Target, an antibiotic biosynthesis monooxygenase from Paenisporosarcina: MIIIHAKFQLQADQEQAFLEEIRQLITGSRAESANFSYDLMKDTENEYVYTMVEVWADLAGVESHNKSDHYISFVGKAPQYLARPLDVKVYESKEI

Starting binder, a nanobody (VHH): QVQLQESGGGLVQAGGSLRLSCAASGRILFIVRMGWYRQAPGKERELVATIILGGMIFYADSVRGRFTIARDNAKNTVYLQMNSLNPEDTAVYYCNANIFDSSRGGSYDYWGQGTQVTVSS

Computed backbone of the complex, before any changes:
């Protein structure tokens, strides 16, 4: 399994637009056969900070996701919402 | 072993252009991020531009509109087109990549040796 944490640090005036746009990404991603979960988490201690927590079957699934229409559409808009560059961590994991 | 090799640095007059290249070599399974940092004498290393997850691009405010980052995924190569250069752009430019390494169970940062860019007035 591949776990991804993608941290979004938003501009304060872009939060609503971000949340509206990211719904399509979430819906499309959860429909991918290699996706096990795709959940947007709000940071309770830092305003305008969200982390996408993703679980994928393998790297081939992640590569297919990066070429999907819903991913490409979101990526083209995402920089306008962010105050800082996206922070991404990728892990190889087993559920025990 | 993963290695990053920069090229394209040099001396240029103000208003000129340079194009940097960085090729990643070795066992490359998955690239999370590629990009460029720079360090001027007596300053801390700073972000210039990045491409993340195959398409999301960021620029530092100081280079926005003058520099363009692009990636050739087939060659594992990132480019930085630098236009309208000024003396404040003088620095060593470092290629950076965050690459998934299955033997270590995650993604890790790799750095090139750096290439000097000097902009004369």
């Amino acid at each position: 399994m591949i776990i991804i944490h993608a941290k979004f640090q938003l501009q304060a005036d872009q939060e609503q637009a971000f949340l509206e746009e990211i719904r399509q990404l979430i819906t499309g991603s959860r429909a991918e056969s290699a996706n096990f979960s795709y959940d947007l988490m709000k940071d309770t201690e830092n305003e305008y900070v969200y982390t996408m927590v993703e679980v994928w079957a393998d790297l081939a699934g992640v590569e297919s996701h990066n070429k999907s229409d819903h991913y490409i559409s979101f990526v083209g808009k995402a920089p306008q919402y962010l105050a800082r560059p996206l922070d991404v961590k990728v892990y190889e994991s087993k559920e025990i | 072993q993963v290695q990053l090799q920069e090229s394209g640095g040099g001396l240029v007059q103000a208003g000129g252009s340079l194009r940097l290249s960085c090729a990643a070599s070795g066992r490359i399974l998955f690239i999370v991020r590629m990009g460029w940092y720079r360090q001027a004498p007596g300053k801390e290393r700073e972000l210039v531009a990045t491409i993340i997850l195959g398409g999301m691009i960021f620029y530092a405010d100081s280079v926005r509109g003058r520099f363009t980052i692009a990636r050739d995924n087939a060659k594992n190569t990132v480019y930085l087109q630098m236009n309208s250069l000024n003396p404040e752009d003088t620095a060593v430019y470092y290629c950076n990549a965050n690459i998934f390494d299955s033997s270590r169970g995650g993604s890790y940062d790799y750095w090139g040796q750096g290439t000097q860019v000097t902009v004369s007035s």

The site combines strand residues, notably V88 to E92, a loop from L82 to L86, and helical residues between L59 and P79. Numbering is sequential along each chain, rather than by an antibody scheme, and every mutation is in the binder. All structures and changes in binding are computed, not measured in the lab.

## Mutant 1: L53R/S103R

In CDR2, L53 packs against target V88 and hydrogen-bonds through its backbone to Y71, while S103 in CDR3 has no stable contact. The modelled interface improves, making this the running best. R53 trades leucine's contacts for a salt bridge with target E63, and binder F58 gains target A83. R103 has no stable partner, so the charge pair is the likelier cause, though neither mutation is tested alone.

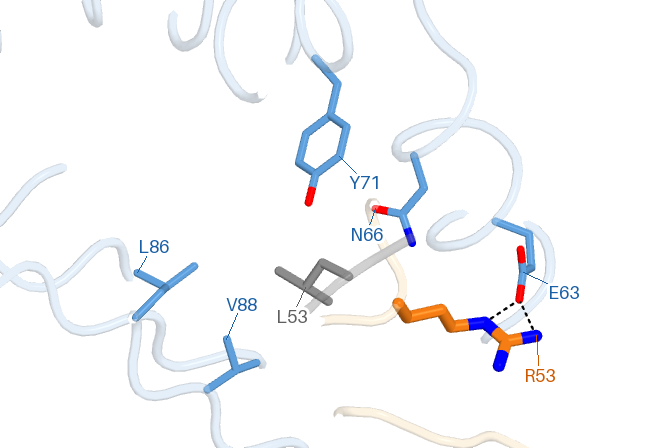
L53R near target E63, N66, Y71 and V88, with the old side chain gray, the new one orange and target residues blue. Throughout, dashed lines are the polar contacts of just the one model drawn; the discussion ignores those that don't recur across predictions.

## Mutant 2: G54V/F58E

Both positions are in CDR2: G54 grazes target N66, Y71 and V75, and F58 lies against L82 to P85. A large predicted loss follows, with no reliable pose. Glutamate may be a poor substitute for a ring on this largely nonpolar loop, or valine may crowd the helix.

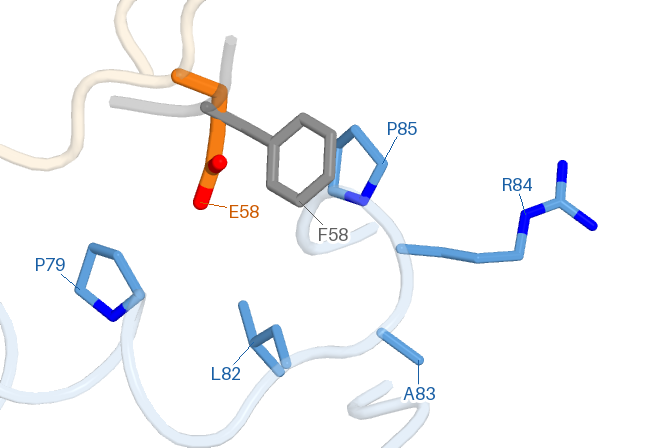
F58E beside target L82, A83, R84 and P85.

## Mutant 3: N98E

N98 in CDR3 only brushes target V88. The modelled interface is essentially unchanged, and the mutation is not kept. E98 forms a salt bridge with target K89 but sits near D87. That repulsion, with some lost packing by binder F30 and F100, may cancel the benefit.

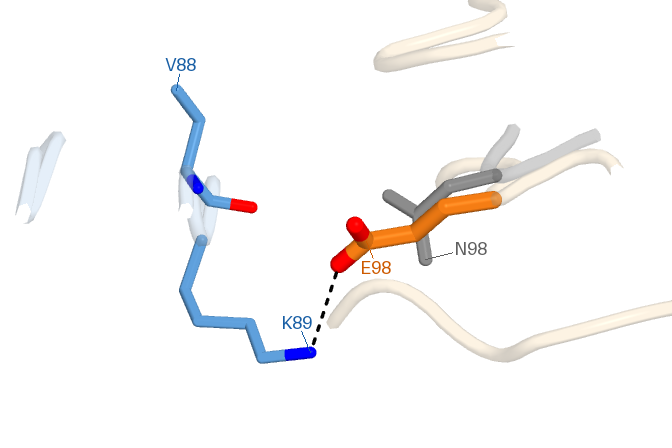
N98E beside target V88 and K89.

## Mutant 4: I57F/S107M

I57 in CDR2 grazes target P79, and S107 in CDR3 hydrogen-bonds to the backbone of V90. The pair is expected to enhance affinity and joins the running best. F57 packs against target P79, and M107 against K89 and V90. The added nonpolar contact apparently outweighs the loss of S107's hydrogen bonds and of binder G105's backbone bond to target E92.

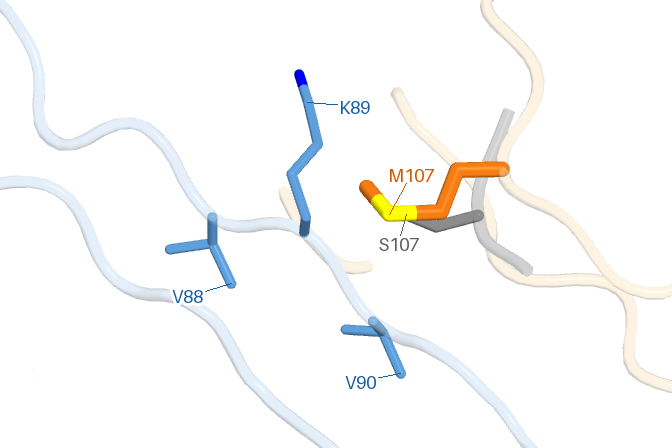
S107M beside target V88, K89 and V90.

## Mutant 5: F100P

F100 in CDR3 rests on target V90, Y91 and E92. The modelled interface deteriorates sharply. P100 keeps only a marginal contact with target V90. Proline probably cannot cover the strand as the phenyl ring does, and may also distort the loop.

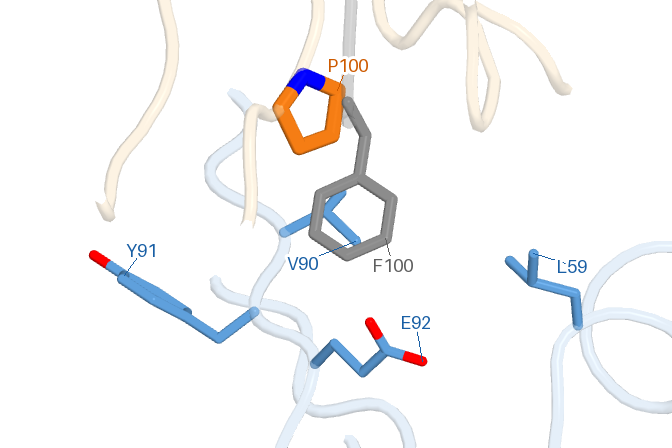
F100P near target L59, V90, Y91 and E92.

## Mutant 6: F58V/F100Y

F58 covers target L82 to P85, and F100 covers V90 to E92. Replacing both gives a large predicted loss and no dependable pose. Valine may be too short for the loop, or tyrosine's hydroxyl may fit poorly at the strand.

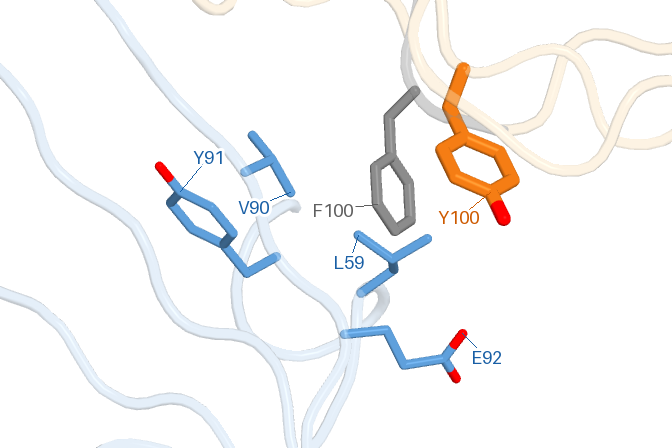
F100Y laid onto the earlier design's pose, near target L59, V90, Y91 and E92.

## Mutant 7: F30V/G54Y

F30 in CDR1 packs against target L59 and E63, while G54 skims N66, Y71 and V75. These mutations are expected to reduce affinity greatly, and the binder's placement becomes uncertain. Lost helix packing at position 30 and crowding at 54 are both plausible.

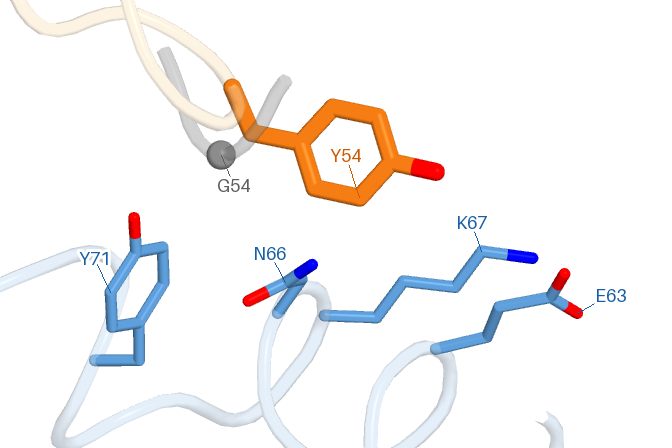
G54Y near target E63, N66, K67 and Y71.

## Mutant 8: G55K/F57M

In CDR2, G55 lightly touches target V75, and F57 rests on P79. The modelled interface deteriorates markedly. K55 only brushes target N66 and V75, and M57 hardly reaches P79. Binder R53 gains a salt bridge with target E54 but stops packing against E63, and framework L47 leaves target P85, suggesting that the binder has shifted.

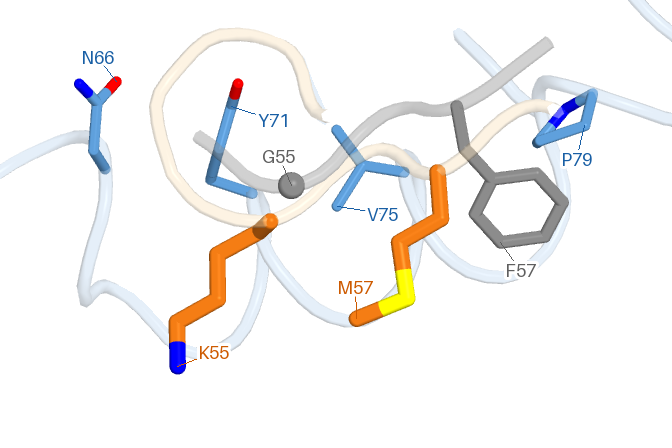
G55K and F57M near target N66, Y71, V75 and P79.

## Mutant 9: I52T

I52 in CDR2 contacts target L86 and V88. The result is a predicted gain, and T52 enters the running best. Threonine keeps only target L86, and binder M56 loses target F8. The contacts do not explain the improvement.

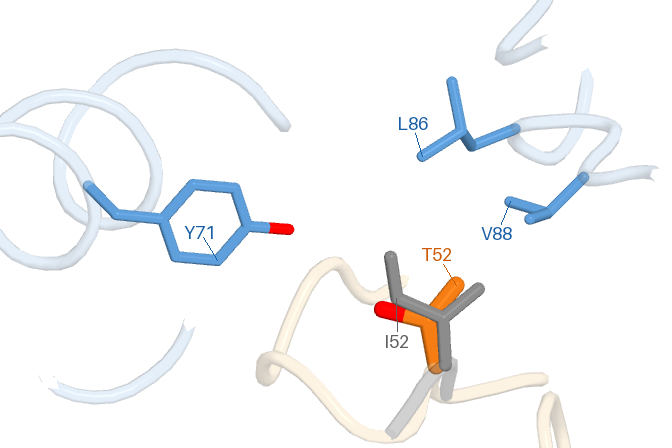
I52T near target Y71, L86 and V88.

## Mutant 10: T50F

T50 in CDR2 makes a glancing contact with target P85. Phenylalanine brings a large predicted loss, without a credible pose. There is probably too little room for a ring beside the target loop.

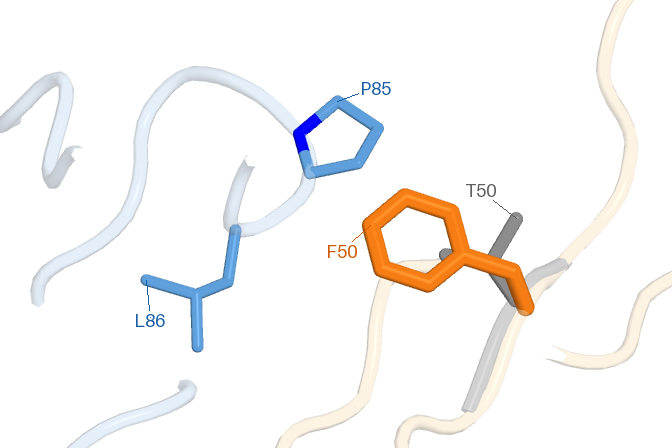
T50F laid onto the earlier design's pose, beside target P85 and L86.

## Mutant 11: F30V/S102L

F30 packs against target L59 and E63, and S102 in CDR3 now hydrogen-bonds to E92. The modelled interface deteriorates severely. V30 just reaches target L59, L102 only grazes E92, and binder F100 loses its contact with L59. Both the smaller side chain and the missing hydroxyl may contribute.

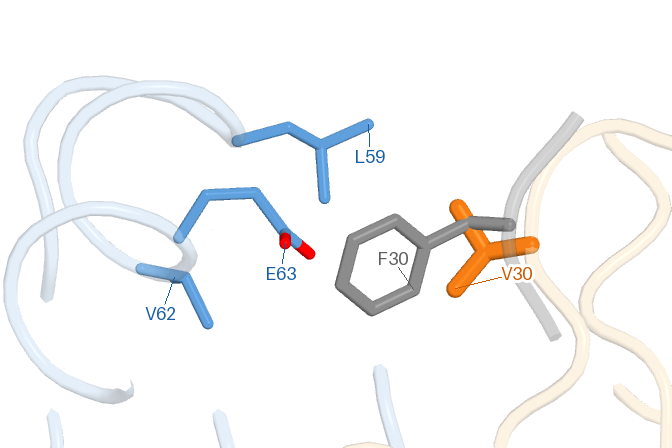
F30V near target L59, V62 and E63.

## Mutant 12: F30K/T50W

F30 sits on target L59 and E63, while T50 skirts P85. The mutant is expected to reduce affinity substantially and has no reliable pose. Tryptophan probably crowds the loop, consistent with T50F, and lysine may replace the ring poorly despite the nearby acid.

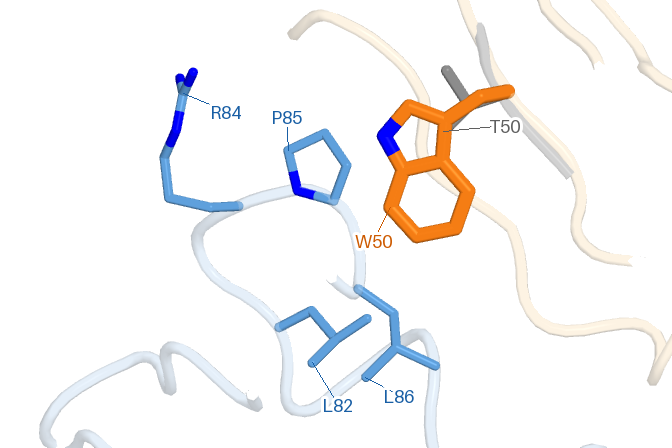
T50W laid onto the earlier design's pose, near target L82, R84, P85 and L86.

## Mutant 13: R53L/F100H

R53 pairs with target E63, and F100 now spans L59 and V90 to E92. There is a predicted loss. L53 merely brushes target N66, H100 has no stable contact, and binder S102 loses its hydrogen bond. Removing the salt bridge and introducing a more polar ring could each be responsible.

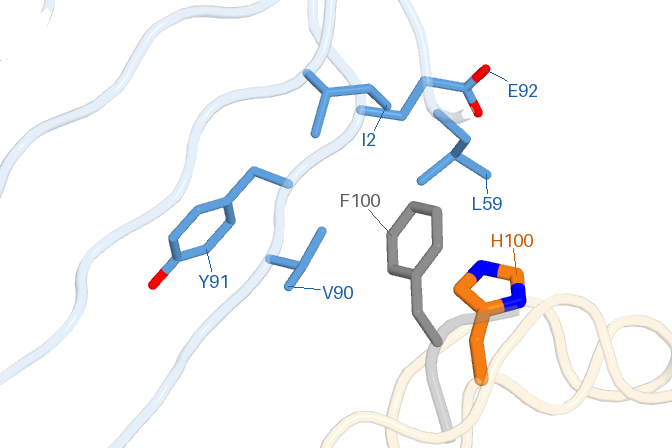
F100H near target I2, L59, V90, Y91 and E92.

## Mutant 14: F57G/F58N

F57 covers target P79, and F58 the adjoining L82 to P85. The modelled interface deteriorates drastically, leaving no trustworthy pose. Glycine and asparagine presumably cannot replace the nonpolar surface that the rings lay over these prolines.

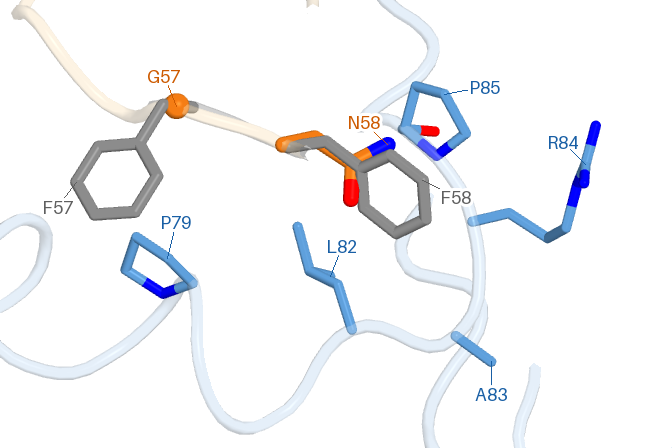
F57G and F58N laid onto the earlier design's pose, near target P79 and L82 to P85.

## Mutant 15: R53H/F100W

R53 supplies the salt bridge to target E63, and F100 contacts L59 and V90 to E92. The combination is expected to reduce affinity. H53 hydrogen-bonds to target N66 instead, W100 only skims V90, and binder S102 again loses its bond to E92. An aromatic ring alone seems insufficient at position 100, although the lost charge pair may also account for the result.

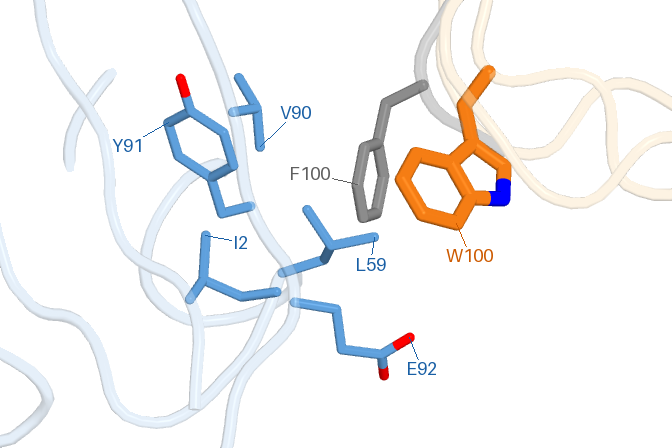
F100W near target I2, L59, V90, Y91 and E92.

## Mutant 16: S102Y/M107F

S102 hydrogen-bonds to target E92, and M107 lies along V88 to V90. The predicted loss is large. Y102 finds no stable partner, F107 retains only target V90, and binder F100 leaves L59 and V90. The added rings may push CDR3 out of position.

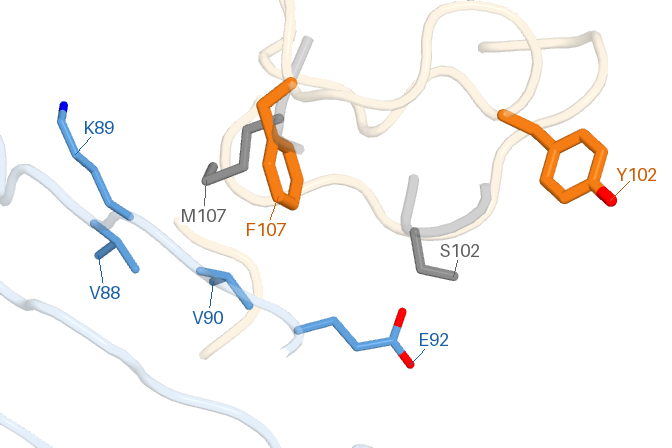
S102Y and M107F near target V88, K89, V90 and E92.

## Mutant 17: R33M

R33 in CDR1 grazes target L86. Predicted affinity stays about level, so the running best retains arginine. M33 makes the same faint contact, suggesting that this charge contributes little.

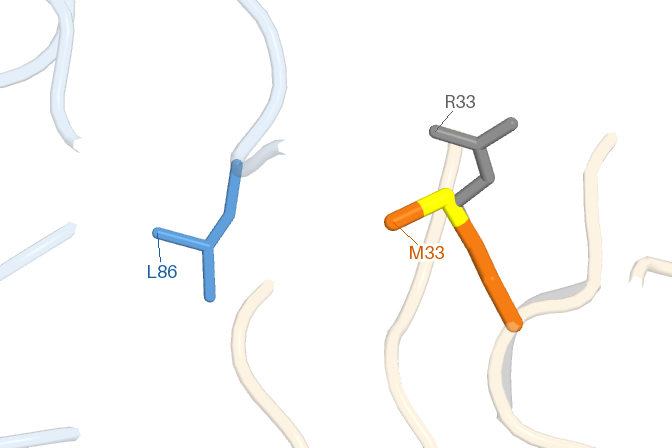
R33M beside target L86.

## Mutant 18: V32W/S102Y

V32 in CDR1 nestles against target V88 and V90, and S102 bonds to E92. The modelled interface deteriorates greatly, and no convincing pose emerges. Tryptophan may be too large for valine's place on the strand, but S102Y also appears in the previous large loss.

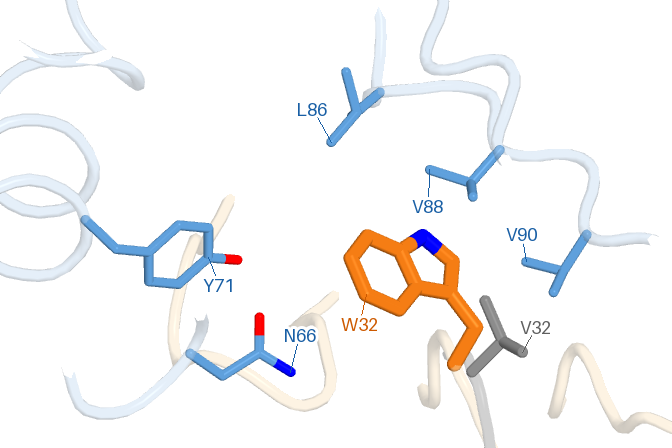
V32W near target N66, Y71, L86, V88 and V90.

## Mutant 19: N98L/S102R

N98 brushes target V88, and S102 hydrogen-bonds to E92. A large predicted loss results. L98 adds no contact, R102 forms no stable pair with target E92, and binder F100 loses L59 and Y91. Serine may help seat CDR3 in a way that larger residues cannot, though position 102 is never changed alone.

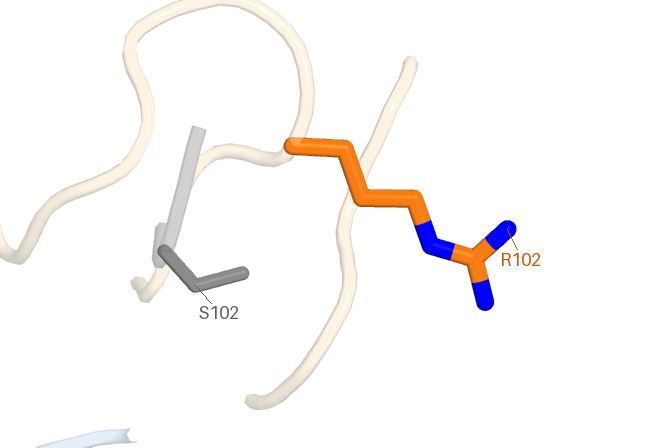
S102R, with the old binder laid onto the new pose and no target residue close enough to draw.

## The best design and the target's preferences

The best design is mutant 9, which carries I52T/L53R/I57F/S103R/S107M. It shows a large predicted gain over the start, and its interface is modelled with confidence.

Final sequence: QVQLQESGGGLVQAGGSLRLSCAASGRILFIVRMGWYRQAPGKERELVATITRGGMFFYADSVRGRFTIARDNAKNTVYLQMNSLNPEDTAVYYCNANIFDSRRGGMYDYWGQGTQVTVSS

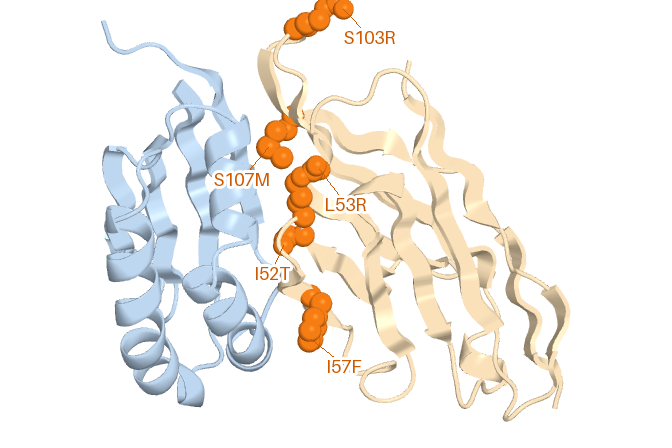
The final complex, with the target pale blue, the binder pale orange and side chains that differ from the start as orange spheres.

The predictions favor nonpolar packing across the site. Binder F30 covers target L59 and E63, F57 and F58 cover P79 and L82 to P85, and M56 lies between the helix at F74 and the loop at L86. Along the target strand from V88 to E92, they favor a compact V32, a flexible M107 and phenylalanine at 100. Polar contacts appear to suit two target glutamates, with binder R53 at E63 and the small S102 at E92. Threonine is preferred to isoleucine at binder position 52, whereas the changes tried alone at 33 and 98 make little difference.

The predictions argue against replacing the interface phenylalanines, adding bulk at binder positions 32, 50, 54, 55 or 102, and relying on a salt bridge placed beside a like charge. The evidence for the large predicted losses is most direct for F100P and T50F, since the others come from paired mutations.